The starting design is a nanobody (VHH) directed at a carboxymuconolactone decarboxylase family protein from a Chloroflexota bacterium. All structures and binding outcomes described here come from computation, and none has been measured.

Target sequence: MTQQTEEESPIRALLGDVAPRLADLTEEVVVDQLWEHEGGISKRDRSFMTVATLTALYRTEQLRAHIGMALENGVTREEIGEIITHMAAYAGWPCAVNAAIVAGEVYEELDG

Starting nanobody sequence: QVQLQESGGGLVQAGGSLRLSCAASGRTLNDYIVGWFRQAPGKEREFVAAVIVREGRTYNADSVKGRFTISRDNAKNTVSLQMNSLKPEDTAVYYCAAVPRYRVYSRAWSYWGQGTQVTVSS

Predicted starting complex, target first:
Amino acid sequence: MTQQTEEESPIRALLGDVAPRLADLTEEVVVDQLWEHEGGISKRDRSFMTVATLTALYRTEQLRAHIGMALENGVTREEIGEIITHMAAYAGWPCAVNAAIVAGEVYEELDG
Amino acid sequence: QVQLQESGGGLVQAGGSLRLSCAASGRTLNDYIVGWFRQAPGKEREFVAAVIVREGRTYNADSVKGRFTISRDNAKNTVSLQMNSLKPEDTAVYYCAAVPRYRVYSRAWSYWGQGTQVTVSS
């Protein structure tokens, strides 16, 4: 049966020329086998952990994407603020302030 | 919701150039990744080029590398595709598509334009 995907996904469009195996593994492992895995922890819980981790590691552009994804997975804006605030104590104040600024930018993008 | 409208298609002789434009309404493209795709008769739609609008970073399919250039114009809220050294095999309907940055891991692009015809004659 022919796949219904006729075009490159966004991540493959960005990575496919430079790192095609990374693009393949991102779709196969990160998306299909990690995020789409049924059972264990929920996508909401995965988003909590991912936002916290990216805050702590100062990964601004990936954090931007994952704040939006967290909202789609049912994490509220209030909860994102609480995650960021919590991480100030355990990962440092500057990374938490950065994360809060990023979250505000995402909310502006979403609100129009 | 963002709405996309392509323009700039037409008939051109082989070796010629065209510039396609993708205009957005509803929201700024700054928060999006914008791509160009094309579909020739009887073929599947294929990726052509993409830009991360906020950063200006661009990506091209191998088949058009060195001939096509994607660019952004934040003031006009548009993304353009400059197509040089056109060949008959570039004949297709060209579509622009957009996905919010926060959906970069999605399997699909979120918004699509209606398409604009490009015909390259020998």

Residues are numbered sequentially along each chain, without an antibody numbering scheme. The nanobody sits against a largely helical surface, with CDR3 making many of the contacts. Its Tyr102 and Tyr105 lie against target helices, its Trp109 rests near the target's N-terminus, and its Arg101, Arg103 and Arg107 pair with the target's Glu61, Glu72 and Asp32, respectively. Binder Ile33, Ile52 and Tyr59 gather around target Leu14. Every mutation is made in the binder and compared with the best design so far.

## Mutant 1: Tyr105→Lys

Tyr105, in CDR3, contacts the target's Ile11, Thr26 and His66. In silico, the Tyr105→Lys variant's affinity falls far below that of the starting design. No reliable pose emerges, so its contacts are unknown. A flexible, charged chain is probably a poor substitute for a ring in this partly hydrophobic site.

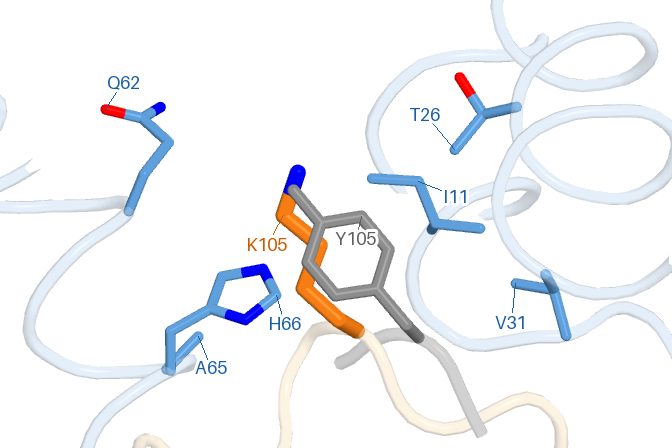
Tyr105→Lys near target Ile11, Thr26 and His66, with the old side chain in gray, the new one in orange and target residues in blue. Here and below, any dashes link polar atoms that lie close in one sampled model; the discussion ignores those that don't recur across predictions.

## Mutant 2: Tyr102→Arg

Tyr102, also in CDR3, lies against target Ala65, Gly68, Glu72 and Leu110. If Tyr102→Arg is introduced, binding is predicted to stay about the same. Arginine keeps the Gly68 and Leu110 contacts and forms salt bridges with target Glu72 and Glu109, while binder Arg54 loses its bridge to Glu109. The gains and losses may simply cancel.

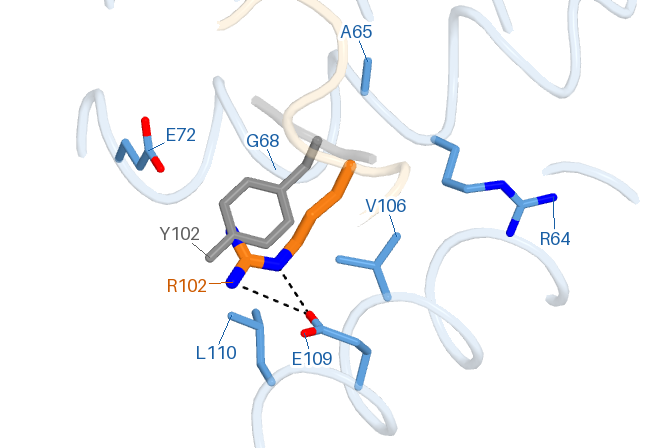
Tyr102→Arg beside target Gly68, Glu72, Glu109 and Leu110.

## Mutant 3: Trp109→Phe

The binder's Trp109, in CDR3, rests on target Ser9 and Pro10 and hydrogen-bonds to the backbone of Glu8. If Trp109→Phe is made, modelled binding is comparable. Phenylalanine gives up the hydrogen bond but retains both other contacts and reaches target Ala13, suggesting that a nonpolar ring supplies much of what this site needs.

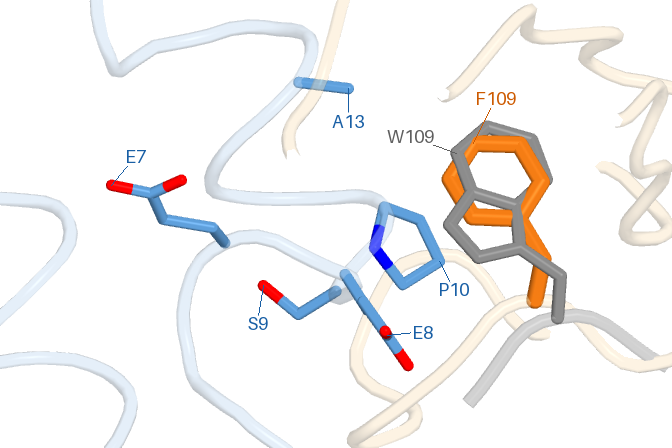
Trp109→Phe near target Glu8, Ser9, Pro10 and Ala13.

## Mutant 4: Ser106→Met

Ser106, in CDR3, only grazes target Ser9 and Pro10. Ser106→Met weakens predicted binding. Methionine makes no more contact than serine does, so the contacts do not explain the loss.

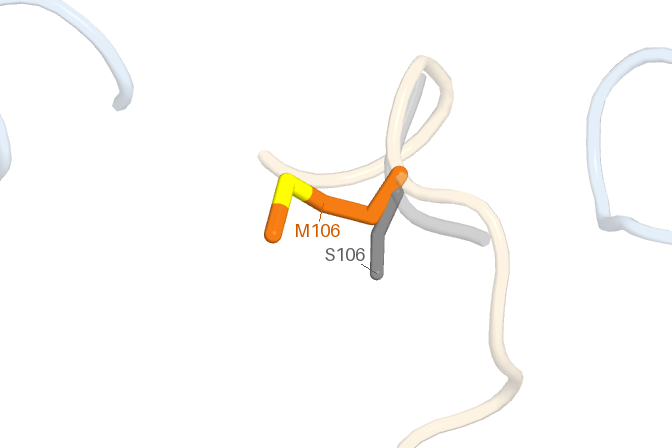
Ser106→Met, with no target residue close enough to be drawn.

## Mutant 5: Asp31→Asn

Asp31, in CDR1, touches target Glu109, bringing two negative charges together. With Asp31→Asn in place, computed binding stays level. Asparagine keeps the contact without the repulsion. Binder Arg107 gains a salt bridge to target Glu27, but binder Arg54 loses its bridge to Glu109. Removing the charge alone appears insufficient.

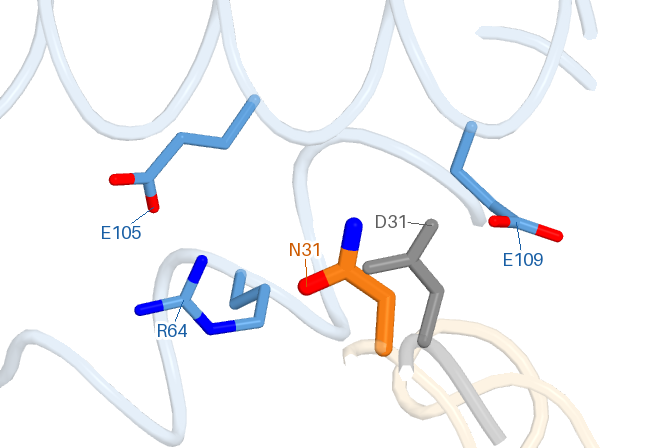
Asp31→Asn near target Arg64, Glu105 and Glu109.

## Mutant 6: Tyr59→Val

Tyr59, in CDR2, leans on target Leu14. In silico, the Tyr59→Val variant's affinity improves over the starting design, and the mutation is carried forward. Valine preserves the Leu14 contact, while binder Arg107 gains a salt bridge to target Glu27 and binder Tyr105 trades target Ile11 and His66 for Val31. A compact hydrophobic group may cover Leu14 adequately while letting the interface settle differently.

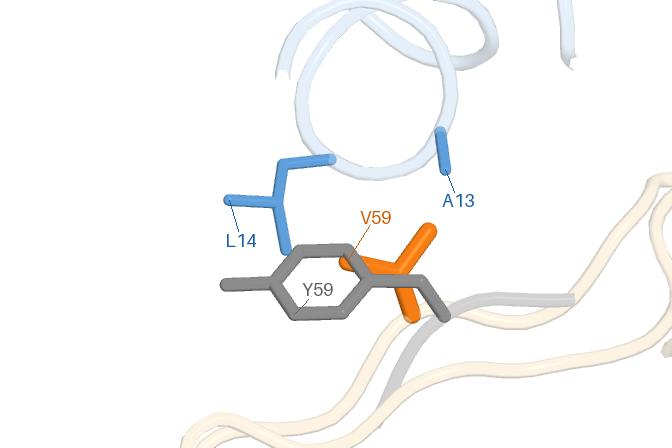
Tyr59→Val beside target Ala13 and Leu14.

## Mutant 7: Val104→Ile

In the best design so far, Val104 of CDR3 makes only marginal contact with target Pro10, Ile11 and Leu14. If Val104→Ile is introduced, binding is expected to improve, so this mutation is also kept. Isoleucine sits against Ile11, and neighboring Tyr105 gains target Ile11 and Val30 while leaving Thr26. The extra carbon probably fills a gap in this hydrophobic patch.

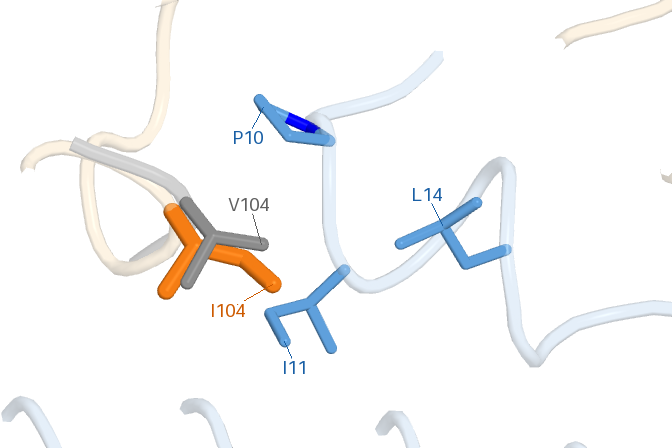
Val104→Ile among target Pro10, Ile11 and Leu14.

## Mutant 8: Asp31→Gly

Asp31 still presses against the like-charged target Glu109. If Asp31→Gly is made, predicted binding is better, and glycine joins Val59 and Ile104 in the best design so far. It scarcely reaches Glu109, while binder Arg54 gains a salt bridge to target Glu105. Since asparagine made no clear difference in the starting design, the benefit may come from freeing space or loosening the backbone rather than from charge removal alone.

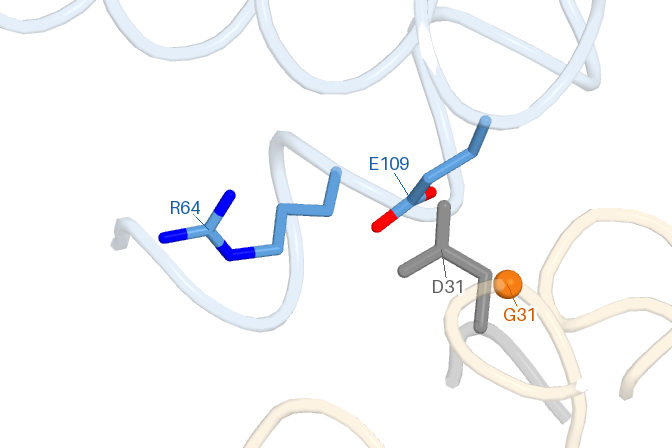
Asp31→Gly near target Arg64 and Glu109.

## Mutant 9: Ile104→Pro

Ile104 now contacts both Ile11 and Leu14 of the target. Ile104→Pro weakens modelled binding. Proline touches target Ala65 and Met69 instead, and the salt bridges from binder Glu55 and Arg57 to target Arg64 and Glu61 disappear. Its short, rigid ring probably alters the loop and leaves the original hydrophobic patch poorly covered.

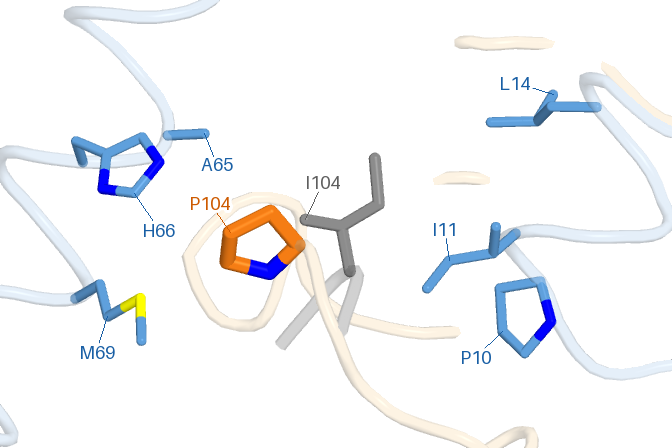
Ile104→Pro with target Ile11, Leu14, Ala65 and Met69.

## Mutant 10: Trp109→Tyr

Binder Trp109 retains its hold on target Glu8, Ser9 and Pro10, and now also makes a backbone hydrogen bond with Gln4. With Trp109→Tyr in place, predicted binding falls sharply. Tyrosine keeps only the Pro10 contact. Because phenylalanine was tolerated, the added hydroxyl may be at fault, although the two mutations were made in different backgrounds.

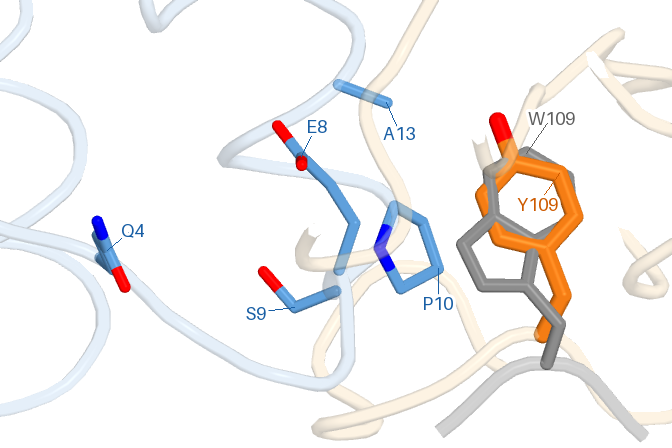
Trp109→Tyr near target Gln4, Glu8, Ser9 and Pro10.

## Mutant 11: Trp109→Arg

The same tryptophan, lying against the target's Gln4 and Glu8 to Pro10, is replaced by a charged residue. In silico, the Trp109→Arg variant's affinity declines steeply relative to the best design so far. Its position on the target cannot be modelled with confidence. Despite the acidic residues nearby, the surface of Pro10 seems to call for a nonpolar ring.

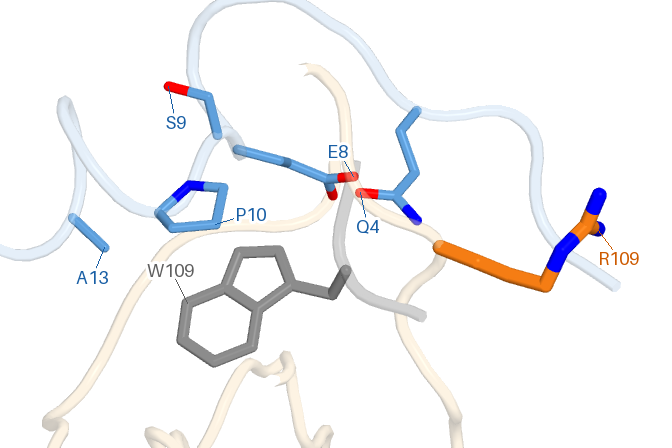
Trp109→Arg laid onto the earlier design's pose, near target Gln4, Glu8, Ser9 and Pro10.

## Mutant 12: Ser106→Ile

Ser106 remains at the fringe of target Ser9 and Pro10. If Ser106→Ile is introduced, binding is predicted to weaken. Isoleucine finds no lasting partner on the target, and binder Glu55 and Arg57 lose their salt bridges. As with methionine, added bulk may disturb the shape of CDR3 without contributing contact.

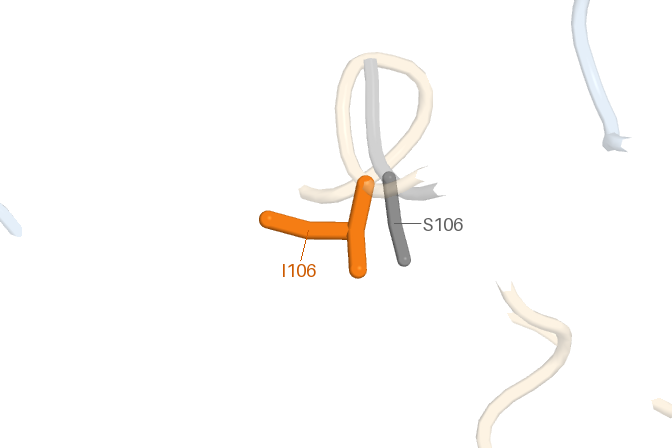
Ser106→Ile, with no target residue within drawing range.

## Mutant 13: Arg107→Lys

Arg107, in CDR3, lies against target Glu27 and forms salt bridges with both Glu27 and Asp32. If Arg107→Lys is made, computed binding is comparable, and arginine stays. Lysine preserves both bridges and also touches target Glu6, suggesting that either positive group can serve this acidic site.

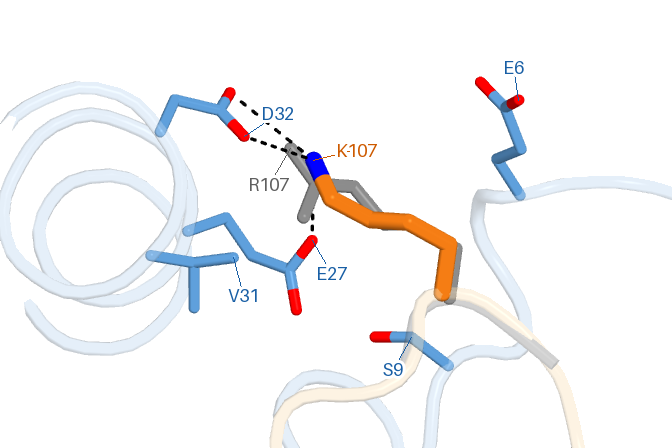
Arg107→Lys with target Glu6, Glu27 and Asp32.

## Mutant 14: Ser106→Thr

Here Ser106, which just brushes target Ser9 and Pro10, gains a methyl group. Ser106→Thr weakens predicted binding. Threonine is equally peripheral, and binder Glu55 and Arg57 again lose their salt bridges. Since even a replacement that keeps the hydroxyl fares worse, serine's small size may matter to the loop's conformation.

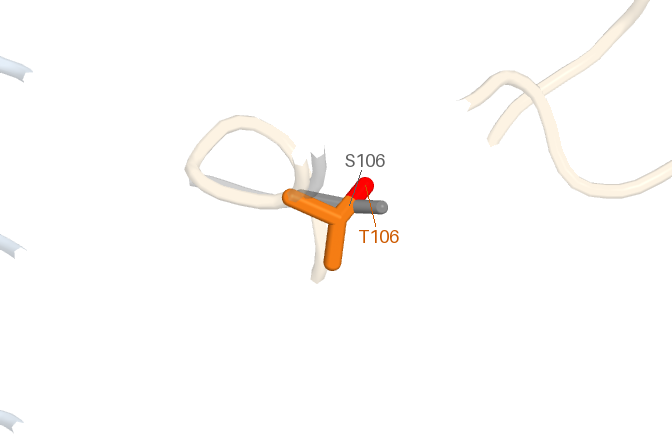
Ser106→Thr, with no target residue near enough to appear.

## Mutant 15: Ala50→Trp

Ala50, in CDR2, has only slight contact with target Leu14. With Ala50→Trp in place, modelled binding falls a long way. Tryptophan contacts target Ala13 and Leu14 and hydrogen-bonds to the Ala13 backbone. However, binder Val59 loses Leu14, and the salt bridges from binder Arg54 and Glu55 to target Glu105 and Arg64 break. The large ring probably wedges into a space that is already well fitted.

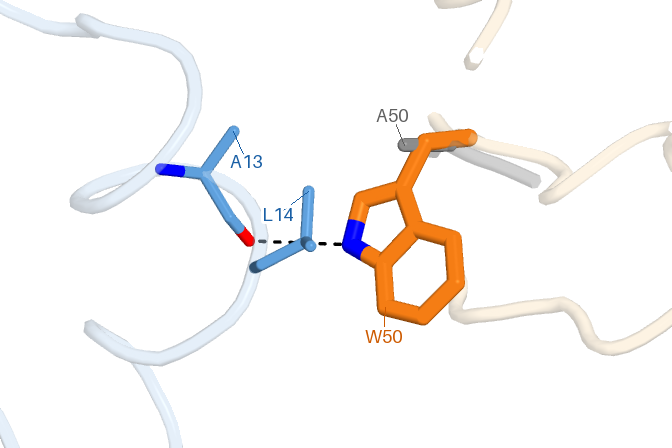
Ala50→Trp beside target Ala13 and Leu14.

## Mutant 16: Thr28→His

Thr28, in CDR1, skims Glu109 and Gly112 at the target's C-terminal end. In silico, the Thr28→His variant's affinity is on par with the best design so far, which is retained. Histidine only grazes Gly112, consistent with a rim position that contributes little.

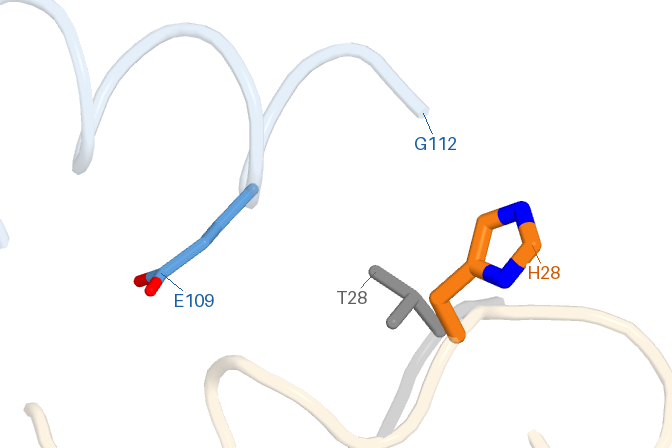
Thr28→His near target Glu109 and Gly112.

## Mutant 17: Tyr105→His

Binder Tyr105 now nestles among target Ile11, Val30, Val31, Trp35, His66 and Met69. If Tyr105→His is introduced, binding is expected to weaken. Histidine keeps Val31, Trp35 and Met69 but loses the others. A smaller, more polar ring probably fills this mostly hydrophobic pocket less well, in keeping with the greater loss predicted for lysine.

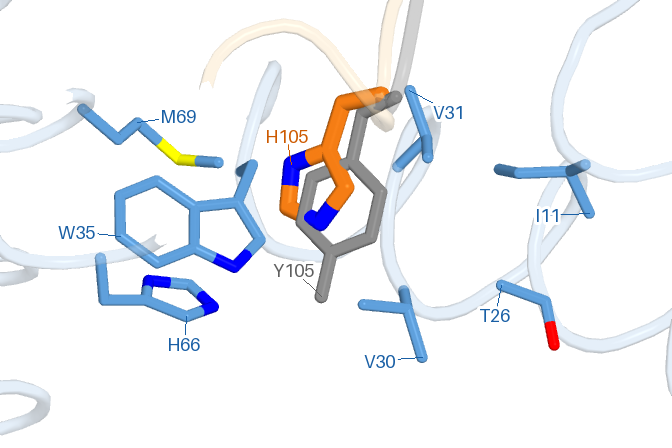
Tyr105→His among target Ile11, Val30, Val31, Trp35, His66 and Met69.

## Mutant 18: Arg107→Leu

Arg107, which bridges target Glu27 and Asp32, is exchanged for a branched hydrophobic residue. If Arg107→Leu is made, predicted binding is poorer. Both salt bridges vanish, leucine hardly reaches the target, and binder Tyr105 loses target Trp35 and His66. Either lost charge or shorter reach could be responsible.

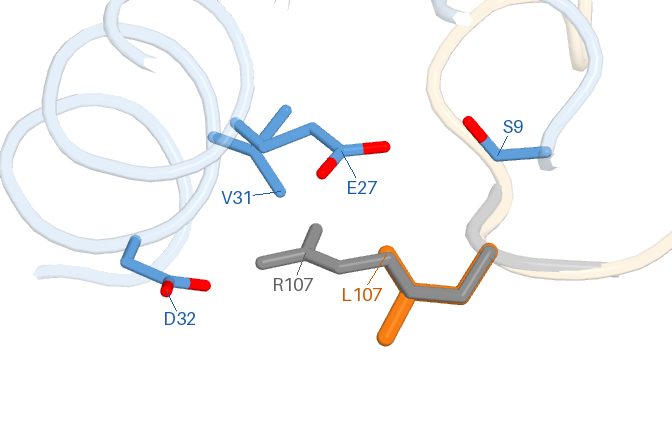
Arg107→Leu near target Ser9, Glu27 and Asp32.

## Mutant 19: Arg107→Met

The same arginine, paired with target Glu27 and Asp32, is replaced by a long, uncharged residue. Arg107→Met weakens computed binding. Methionine still touches Glu27 but cannot form salt bridges, and binder Tyr105 loses target Ile11 and Trp35. Together with lysine and leucine, this points to positive charge as the important property.

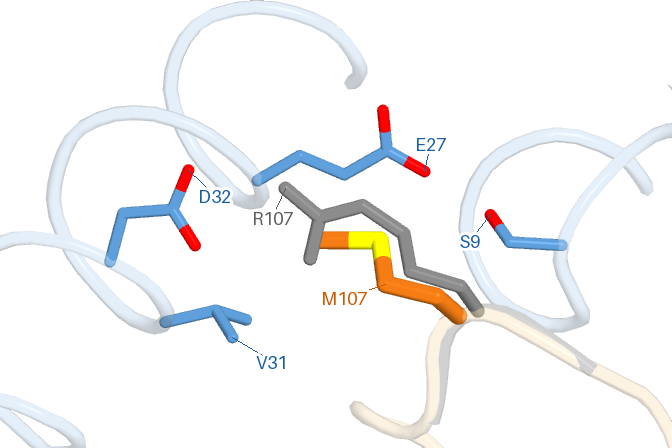
Arg107→Met near target Glu27, Val31 and Asp32.

## The final design

The best design overall carries Asp31→Gly, Tyr59→Val and Val104→Ile. It is predicted to bind far better than the starting design, and its interface is modelled with confidence.

Final nanobody sequence: QVQLQESGGGLVQAGGSLRLSCAASGRTLNGYIVGWFRQAPGKEREFVAAVIVREGRTVNADSVKGRFTISRDNAKNTVSLQMNSLKPEDTAVYYCAAVPRYRIYSRAWSYWGQGTQVTVSS

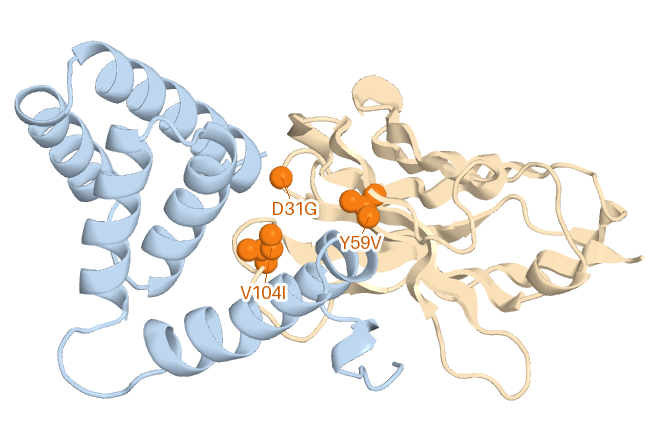
The final complex, with the target in pale blue, the binder in pale orange and the side chains that differ from the start as orange spheres.

## What the target wants from a binder

The predictions favor an interface built around CDR3. Binder position 105 suits a large aromatic residue, tyrosine, in the pocket around target Val31, Trp35 and Met69. Position 104 prefers isoleucine against target Ile11 and Leu14, and position 109 suits tryptophan over target Pro10, with phenylalanine tolerated in the starting design. Position 107 needs arginine or lysine to meet target Glu27 and Asp32. Binder positions 102 and 28 accept the one alternative tried at each.

Around this core, the predictions favor small side chains in the binder: valine at 59 and alanine at 50 beside target Leu14, glycine at 31 beside target Glu109, and serine at 106. They disfavor added bulk at binder positions 50 and 106, proline at 104, lysine or histidine at 105, tyrosine or arginine at 109, and loss of the positive charge at 107.